# Fitting a nanobody to a bacterial GIY-YIG domain

The site on this bacterial GIY-YIG domain-containing protein poses a mixed chemical problem. Its largely helical surface sets leucine, methionine and isoleucine among serines, acids and long basic side chains. A binder has to cover nonpolar groups without leaving the neighboring polar ones short of partners.

Target sequence: MLHFYIARCADNSLYCGSCKDLQSRENIHNTGKGAKYTRSRRPIRIVYSEEFPTLSEAMRREAQVKRWTKAQKEMLIRKHIRQ

Starting nanobody (VHH): QVQLVETGGGLVQAGGSLRLSCVASGGTGSIYAVGWFRQAPGKERDFVAGIDGKSGSTYYQDSVKGRFTISRDNAKNTVYLQMNSLKPEDTAVYYCKAAVDDPDDPSDFYAVWGRGTLVTVSS

In silico complex, binder last:
Amino acid sequence: MLHFYIARCADNSLYCGSCKDLQSRENIHNTGKGAKYTRSRRPIRIVYSEEFPTLSEAMRREAQVKRWTKAQKEMLIRKHIRQ
Amino acid sequence: QVQLVETGGGLVQAGGSLRLSCVASGGTGSIYAVGWFRQAPGKERDFVAGIDGKSGSTYYQDSVKGRFTISRDNAKNTVYLQMNSLKPEDTAVYYCKAAVDDPDDPSDFYAVWGRGTLVTVSS
């Protein structure tokens, strides 16, 4: 299964991405090998995810959610039970 | 590292067709999936179409279904976007994005973007 995810950065901003493995992706971000945006905002943690059978579906969802306001992204996170 | 180059953009009349190419070269990683995105002036990049893995499964944004077709030629390391029945609202810079298996971490992938190719559809 492939994942769309939302990560929370150290400055409380949100980052959207797609990956094969959530734990590996979080580690890549936190070692500084991830996206430019997250490199300067470490540590990050993944706070929300959705599973998809294909990466194209995850990328489609990522593009959709990236256009949302922070408030809309926060509401999506809250609807999925707190961990 | 894998590099992507888009070609095939240009000026076309409404109702016309274009075929975009995304050619991958360099690097030692395998390409897992390729997607086409577009960015209209003043807007964020939006998903257009994707083609996945060994399955070849394809996915389309609703606004392009039936008009656009994504395909690939593995022998040429090329992914195509055939765009038919073009409309002025399709005007954008079109980018390809590849998910490439990371040779340092085979349990995940890294993303590579092309530089983009401009498509202008005139009425």

All structures and binding effects here come from computation, and none is an experimental finding. Each round makes one or two replacements in the best design so far, called the template, and is judged against it. Residues are numbered sequentially along each chain, without an antibody numbering scheme.

## Round 1: I51V+F109Y

I51V+F109Y, in CDR2 and CDR3 respectively, is predicted to weaken binding. The first replacement removes one carbon, and the second adds a hydroxyl to an aromatic ring. Neither the starting design nor the variant has a reliable pose, so contacts cannot explain the result. The starting design remains the template.

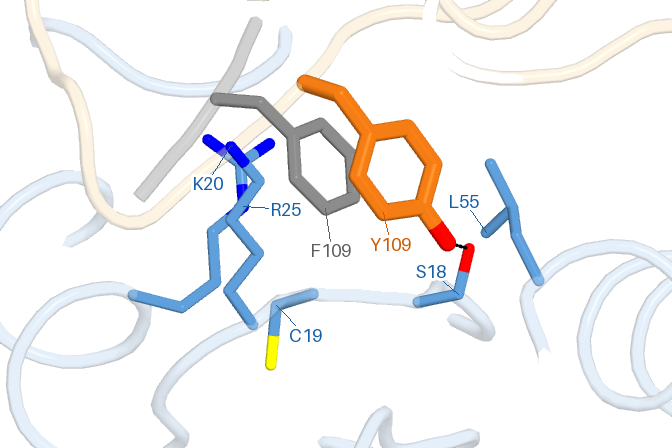
F109Y is shown with target S18, C19, K20, R25 and L55, with the old side chain gray, the new one orange and target residues blue, as in all close-ups. Throughout, dashed lines are the polar contacts of just the one model drawn; the discussion ignores those that don't recur across predictions.

## Round 2: D52V

D52V in CDR2 gives a poorer predicted binder and is dropped. It exchanges a carboxylate for a branched hydrocarbon that cannot form side-chain hydrogen bonds. The placement of both designs is uncertain, so no specific interaction can be blamed.

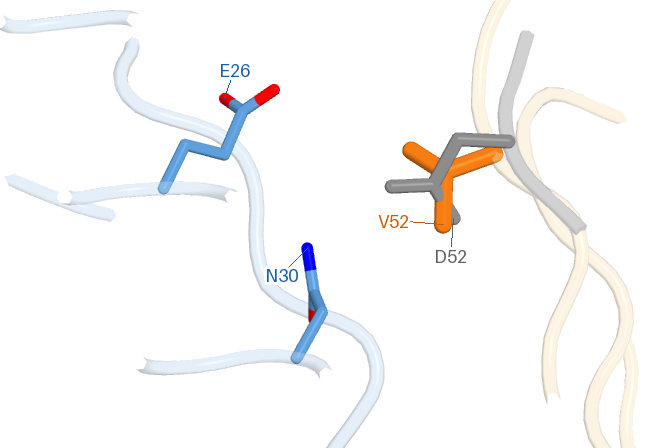
D52V is shown near target E26 and N30, with the old binder laid onto the new pose.

## Round 3: Y32L+S55G

Y32L+S55G is predicted to boost binding and becomes the template. The nanobody now takes a credible pose, in which its CDR1 residue L32 rests against target L55, a natural pairing of two aliphatic side chains. Binder G55, in CDR2, has no lasting contact with the target, though glycine could give its loop more freedom. This round cannot divide the credit between them.

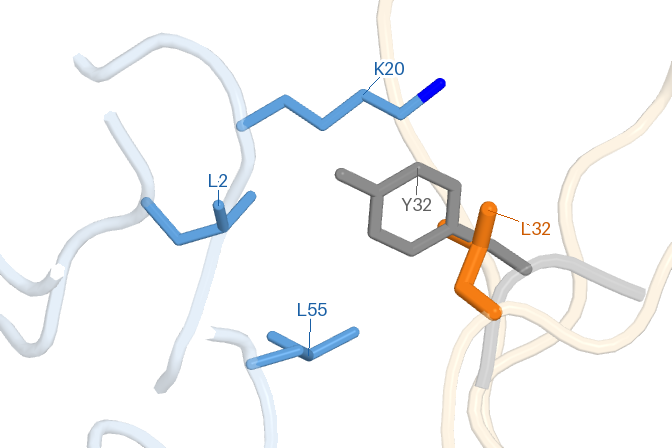
Y32L is shown with target L2, K20 and L55.

## Round 4: D52R

D52R is predicted to be very harmful. In the template, binder D52 lies against target T54, L55 and S56, hydrogen bonding to the backbone of the last two and to the S56 side chain. These residues mark the start of a helix, where exposed backbone NH groups suit a compact, negatively charged acceptor. Arginine is long, positive and a donor, which may be why the variant has no dependable pose. D52 stays.

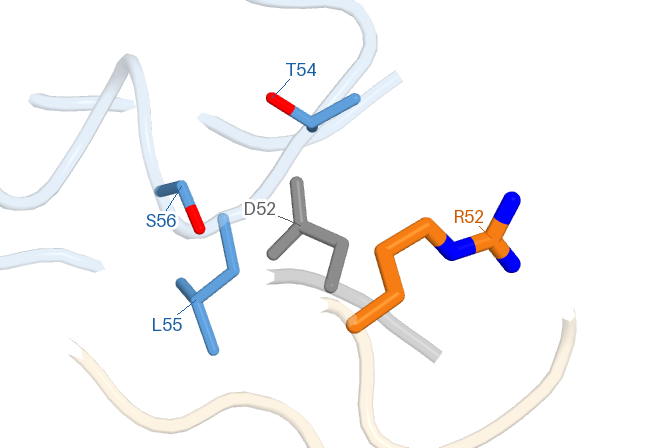
D52R is shown with target T54, L55 and S56.

## Round 5: D52N+F109P

D52N+F109P makes a much poorer predicted binder and is discarded. The model can no longer place the nanobody with confidence. Asparagine keeps the shape of D52 but removes its charge at the helix start. Proline constrains CDR3 and removes the F109 ring, which sits against target S18, C19, K20 and L55. Either replacement could account for the loss.

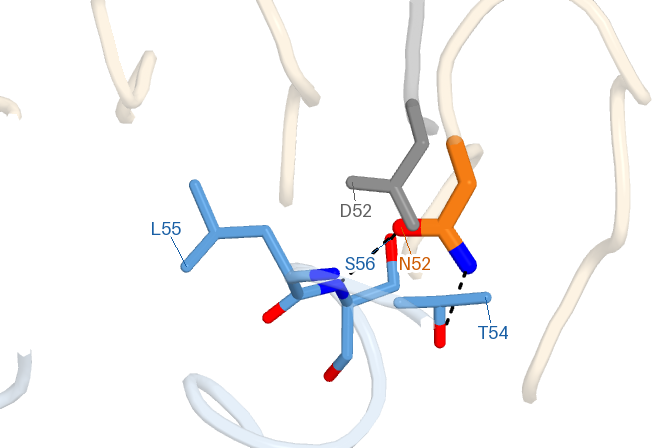
D52N is shown with target T54, L55 and S56.

## Round 6: G50E+D52N

G50E+D52N, both in CDR2, is predicted to diminish binding sharply. Binder G50 only grazes target S56 in the template, and the variant has no trustworthy pose. Glutamate may be too bulky there, and its charge does not appear to make up for neutralizing D52. With D52N again accompanied by another replacement, its own cost remains unknown. Neither is kept.

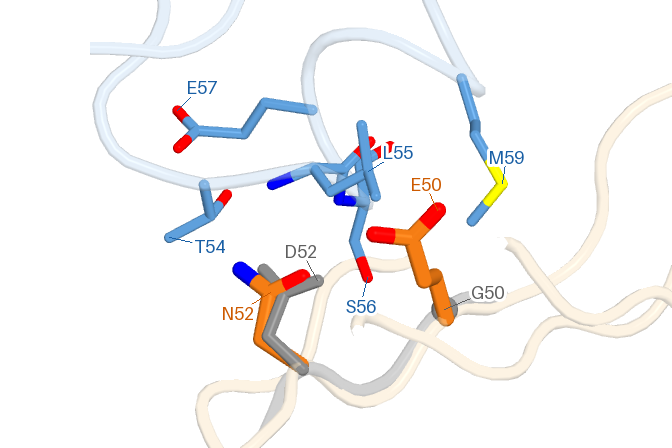
G50E+D52N is shown with target T54, L55, S56, E57 and M59, with the variant laid onto the earlier design's pose.

## Round 7: G50R+Y59R

The CDR2 pair G50R+Y59R is predicted to weaken binding greatly, so the template stands. Binder Y59 lies along target E57 and R60, whereas the variant cannot be placed reliably. Arginine at binder position 59 could pair with E57 but would also approach the positive R60. At position 50 it may crowd target S56, as glutamate might, although neither is tested alone.

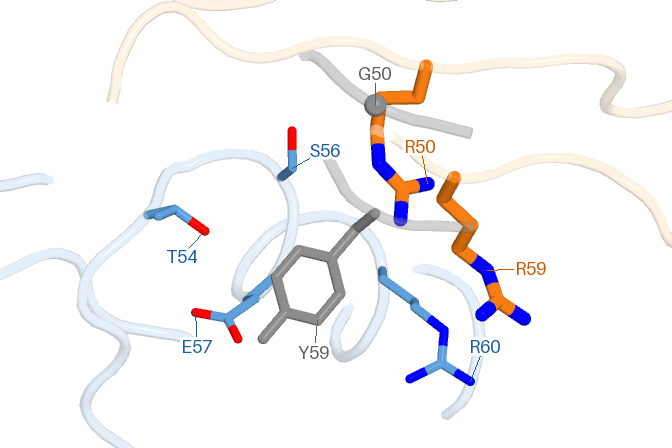
G50R+Y59R is shown with target T54, S56, E57 and R60.

## Round 8: A99L

A99L in CDR3 is predicted to strengthen binding and is carried forward. Alanine touches only target L55, while leucine reaches both L55 and M59. Binder framework residues F37 and F47 also gain contact with M59. The larger side chain probably completes a nonpolar cluster around the methionine, shielding it from water.

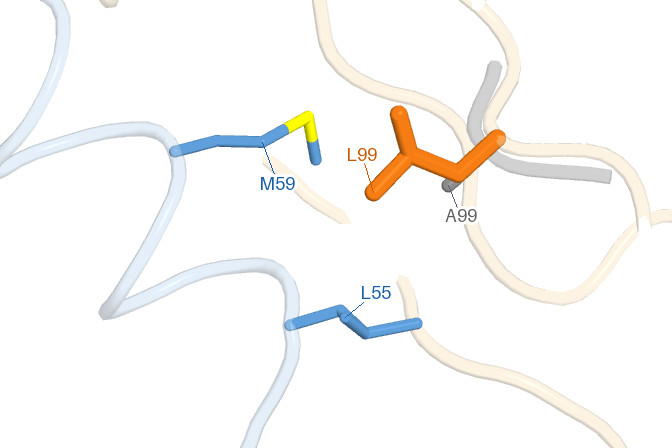
A99L is shown with target L55 and M59.

## Round 9: S107N

With S107N, also in CDR3, the nanobody is a better predicted binder, and this becomes the template. Serine hydrogen bonds to target S24, whereas asparagine only brushes K20, D21 and S24. An amide is compatible with these polar neighbors, but the contacts do not explain the gain.

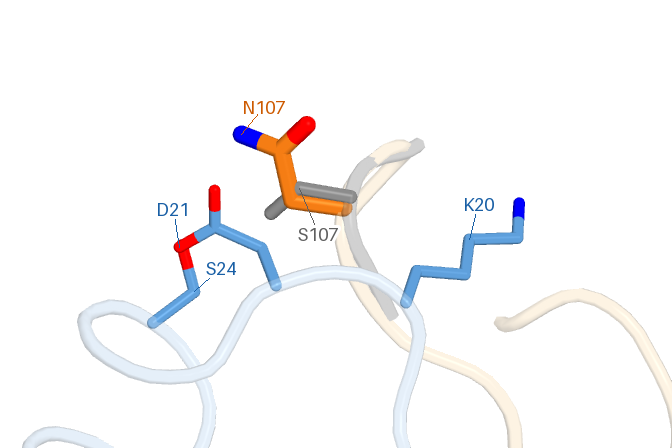
S107N is shown with target K20, D21 and S24.

## Round 10: L99A+Y110I

L99A+Y110I in CDR3 is predicted to be strongly harmful and is not retained. Binder position 99 keeps target L55 but loses M59, while neither residue at 110 touches the target consistently. Elsewhere, binder Y59 gains a hydrogen bond to target E57 but leaves R60, and binder E44 and D52 lose their packing against R67 and L55, respectively. Reduced cover of M59 fits round 8, though Y110I could also disturb the loop.

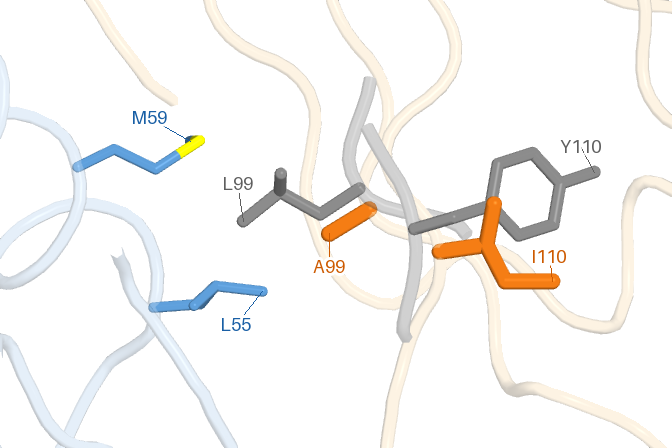
L99A+Y110I is shown with target L55 and M59.

## Round 11: Y59S+D108E

Y59S+D108E is predicted to be helpful, and both replacements enter the template. In CDR2, serine gives up the tyrosine's contact with target R60, stays against E57 and hydrogen bonds to S56. Binder framework D62 now forms a salt bridge with R60, perhaps using the vacated space. In CDR3, the longer E108 retains the aspartate's salt bridge to target R25 and contact with I28, and adds a hydrogen bond to S24.

The predicted gain comes despite the loss of a backbone hydrogen bond from binder I51 to target S56, and of D52 packing against L55. Neither replacement is isolated here.

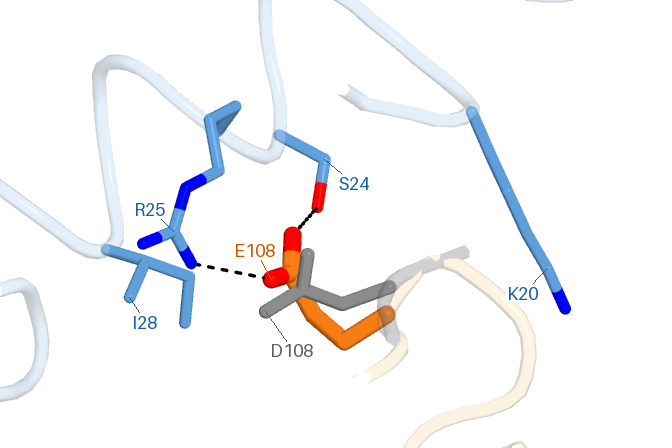
D108E is shown with target K20, S24, R25 and I28.

## Round 12: L32Y

Restoring the CDR1 tyrosine with L32Y is predicted to diminish binding substantially. Leucine contacts only target L55, while tyrosine reaches L2 and K20 as well, so the wider contact brings no benefit. The ring may fit awkwardly, or its hydroxyl may be poorly satisfied. This single replacement supports a real contribution from Y32L in round 3, and L32 stays.

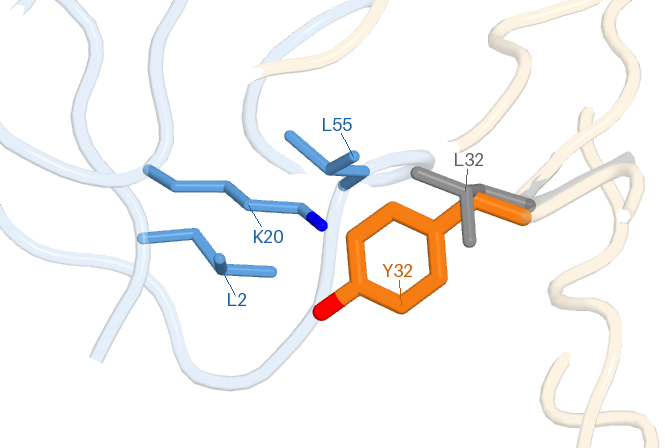
L32Y is shown with target L2, K20 and L55.

## Round 13: D52E+F109P

D52E+F109P yields a far poorer predicted binder and is set aside. No convincing pose remains. Glutamate preserves the charge of D52, but its extra carbon could misalign the hydrogen bonds to target L55 and S56. Proline again removes the ring beside target S18, C19, K20 and L55, so the pair does not show whether glutamate alone is tolerated.

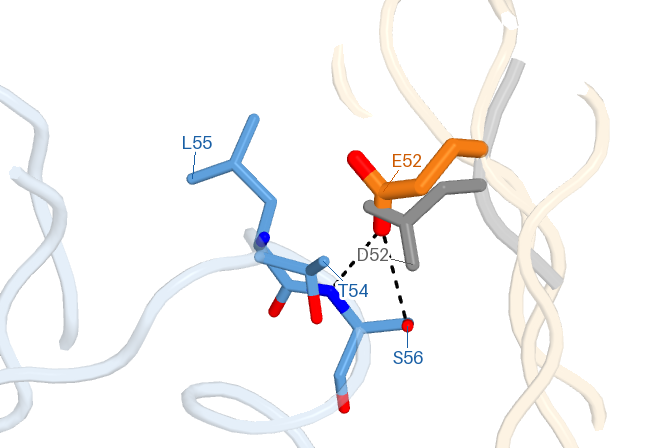
D52E is shown with target T54, L55 and S56.

## Round 14: D105N+E108D

D105N+E108D in CDR3 is predicted to be harmless but offers no gain, leaving the template unchanged. Binder D105 only skims target S24 and I28, and asparagine has no consistent contact. D108 loses the hydrogen bond to S24 but keeps R25 and I28, while binder D46 loses packing against target R67. Unless the replacements offset each other, the length of the acid at 108 matters little, which hints that Y59S contributes to round 11.

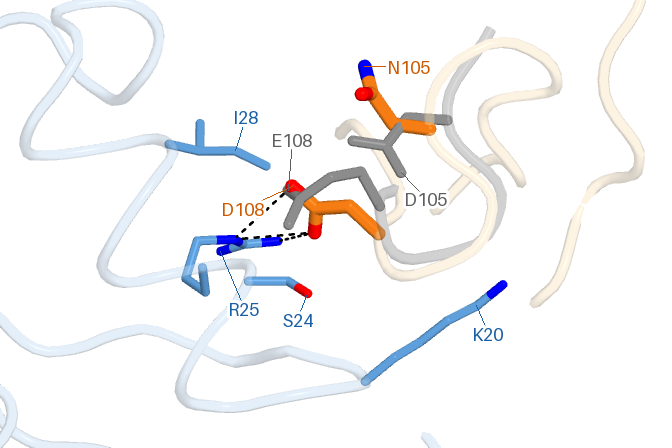
D105N+E108D is shown with target K20, S24, R25 and I28.

## Round 15: F109V

F109V is predicted to weaken binding severely, and phenylalanine is retained. The CDR3 ring spans target S18, C19, K20 and L55, whereas valine reaches only K20. Nonpolar character alone therefore seems insufficient. The position probably needs a broad, flat side chain, a reading that also fits both proline variants.

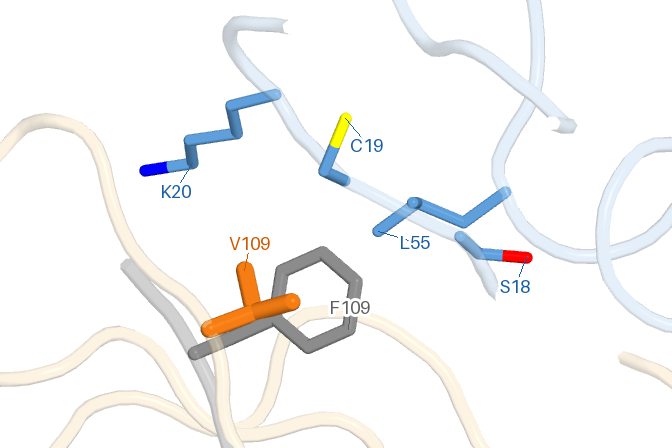
F109V is shown with target S18, C19, K20 and L55.

## Round 16: A33F

A33F in CDR1 leaves predicted binding about the same and is not adopted. Alanine touches target L55, and phenylalanine adds S56 and M59. However, binder F37 and F47 both lose M59, and binder S59 loses its hydrogen bond to S56. New contacts form from binder F47, D52 and S57 to target A63, L55 and T54, respectively. The ring appears to redistribute packing without improving it.

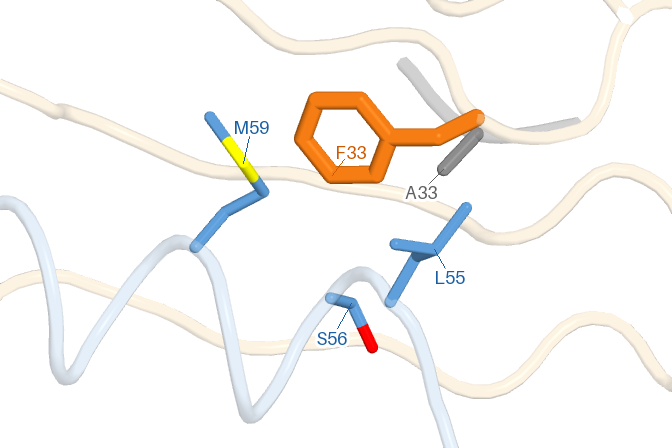
A33F is shown with target L55, S56 and M59.

## The final design

The best design is the template from round 11, carrying Y32L+S55G+Y59S+A99L+S107N+D108E. It is a far better predicted binder than the start, though its modelled interface is only moderately certain.

Final sequence: QVQLVETGGGLVQAGGSLRLSCVASGGTGSILAVGWFRQAPGKERDFVAGIDGKGGSTSYQDSVKGRFTISRDNAKNTVYLQMNSLKPEDTAVYYCKALVDDPDDPNEFYAVWGRGTLVTVSS

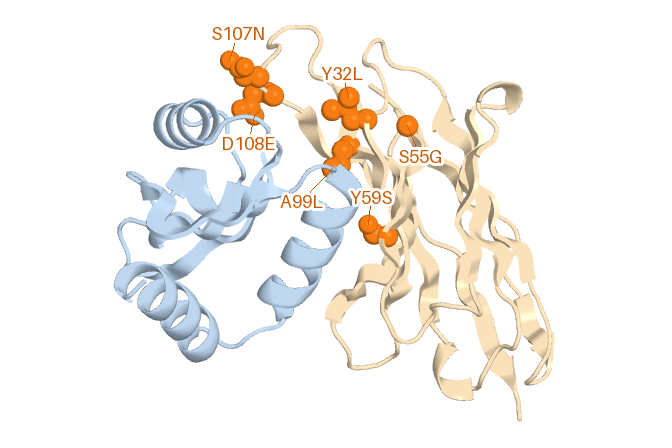
The whole final complex is shown with the target pale blue, the binder pale orange and side chains that differ from the start as orange spheres.

## What this target wants

The predictions favor a fitted nonpolar cover for target L55 and M59. Binder L32, A33, L99 and F109 surround L55, while L99, F37 and F47 meet M59. Single replacements support leucine over tyrosine at 32, leucine over alanine at 99, and phenylalanine over valine at 109. More bulk at 33 adds no predicted benefit.

At the helix start formed by target T54, L55 and S56, they favor aspartate at binder position 52. Every variant that changes it fares worse, although only valine and arginine are tested alone. Nearby, the best design has glycine at 50 and serine at 59, both supported only by paired replacements.

The modelled interface also matches the target's basic residues with acids: binder D101 with K20, E108 with R25, D62 with R60 and D46 with R67. Only position 108 is varied among these, and either acid seems acceptable. Binder P106 adds a backbone hydrogen bond to K20, and asparagine is preferred to serine at 107 for unclear reasons. Binder K65 lies close to target R60, a possible repulsion that remains untested.

The predictions argue against replacing D52, shrinking L99 or F109, or restoring Y32, and more tentatively against long charged side chains at 50. They favor side chains that fit their place over those that simply touch more of the target.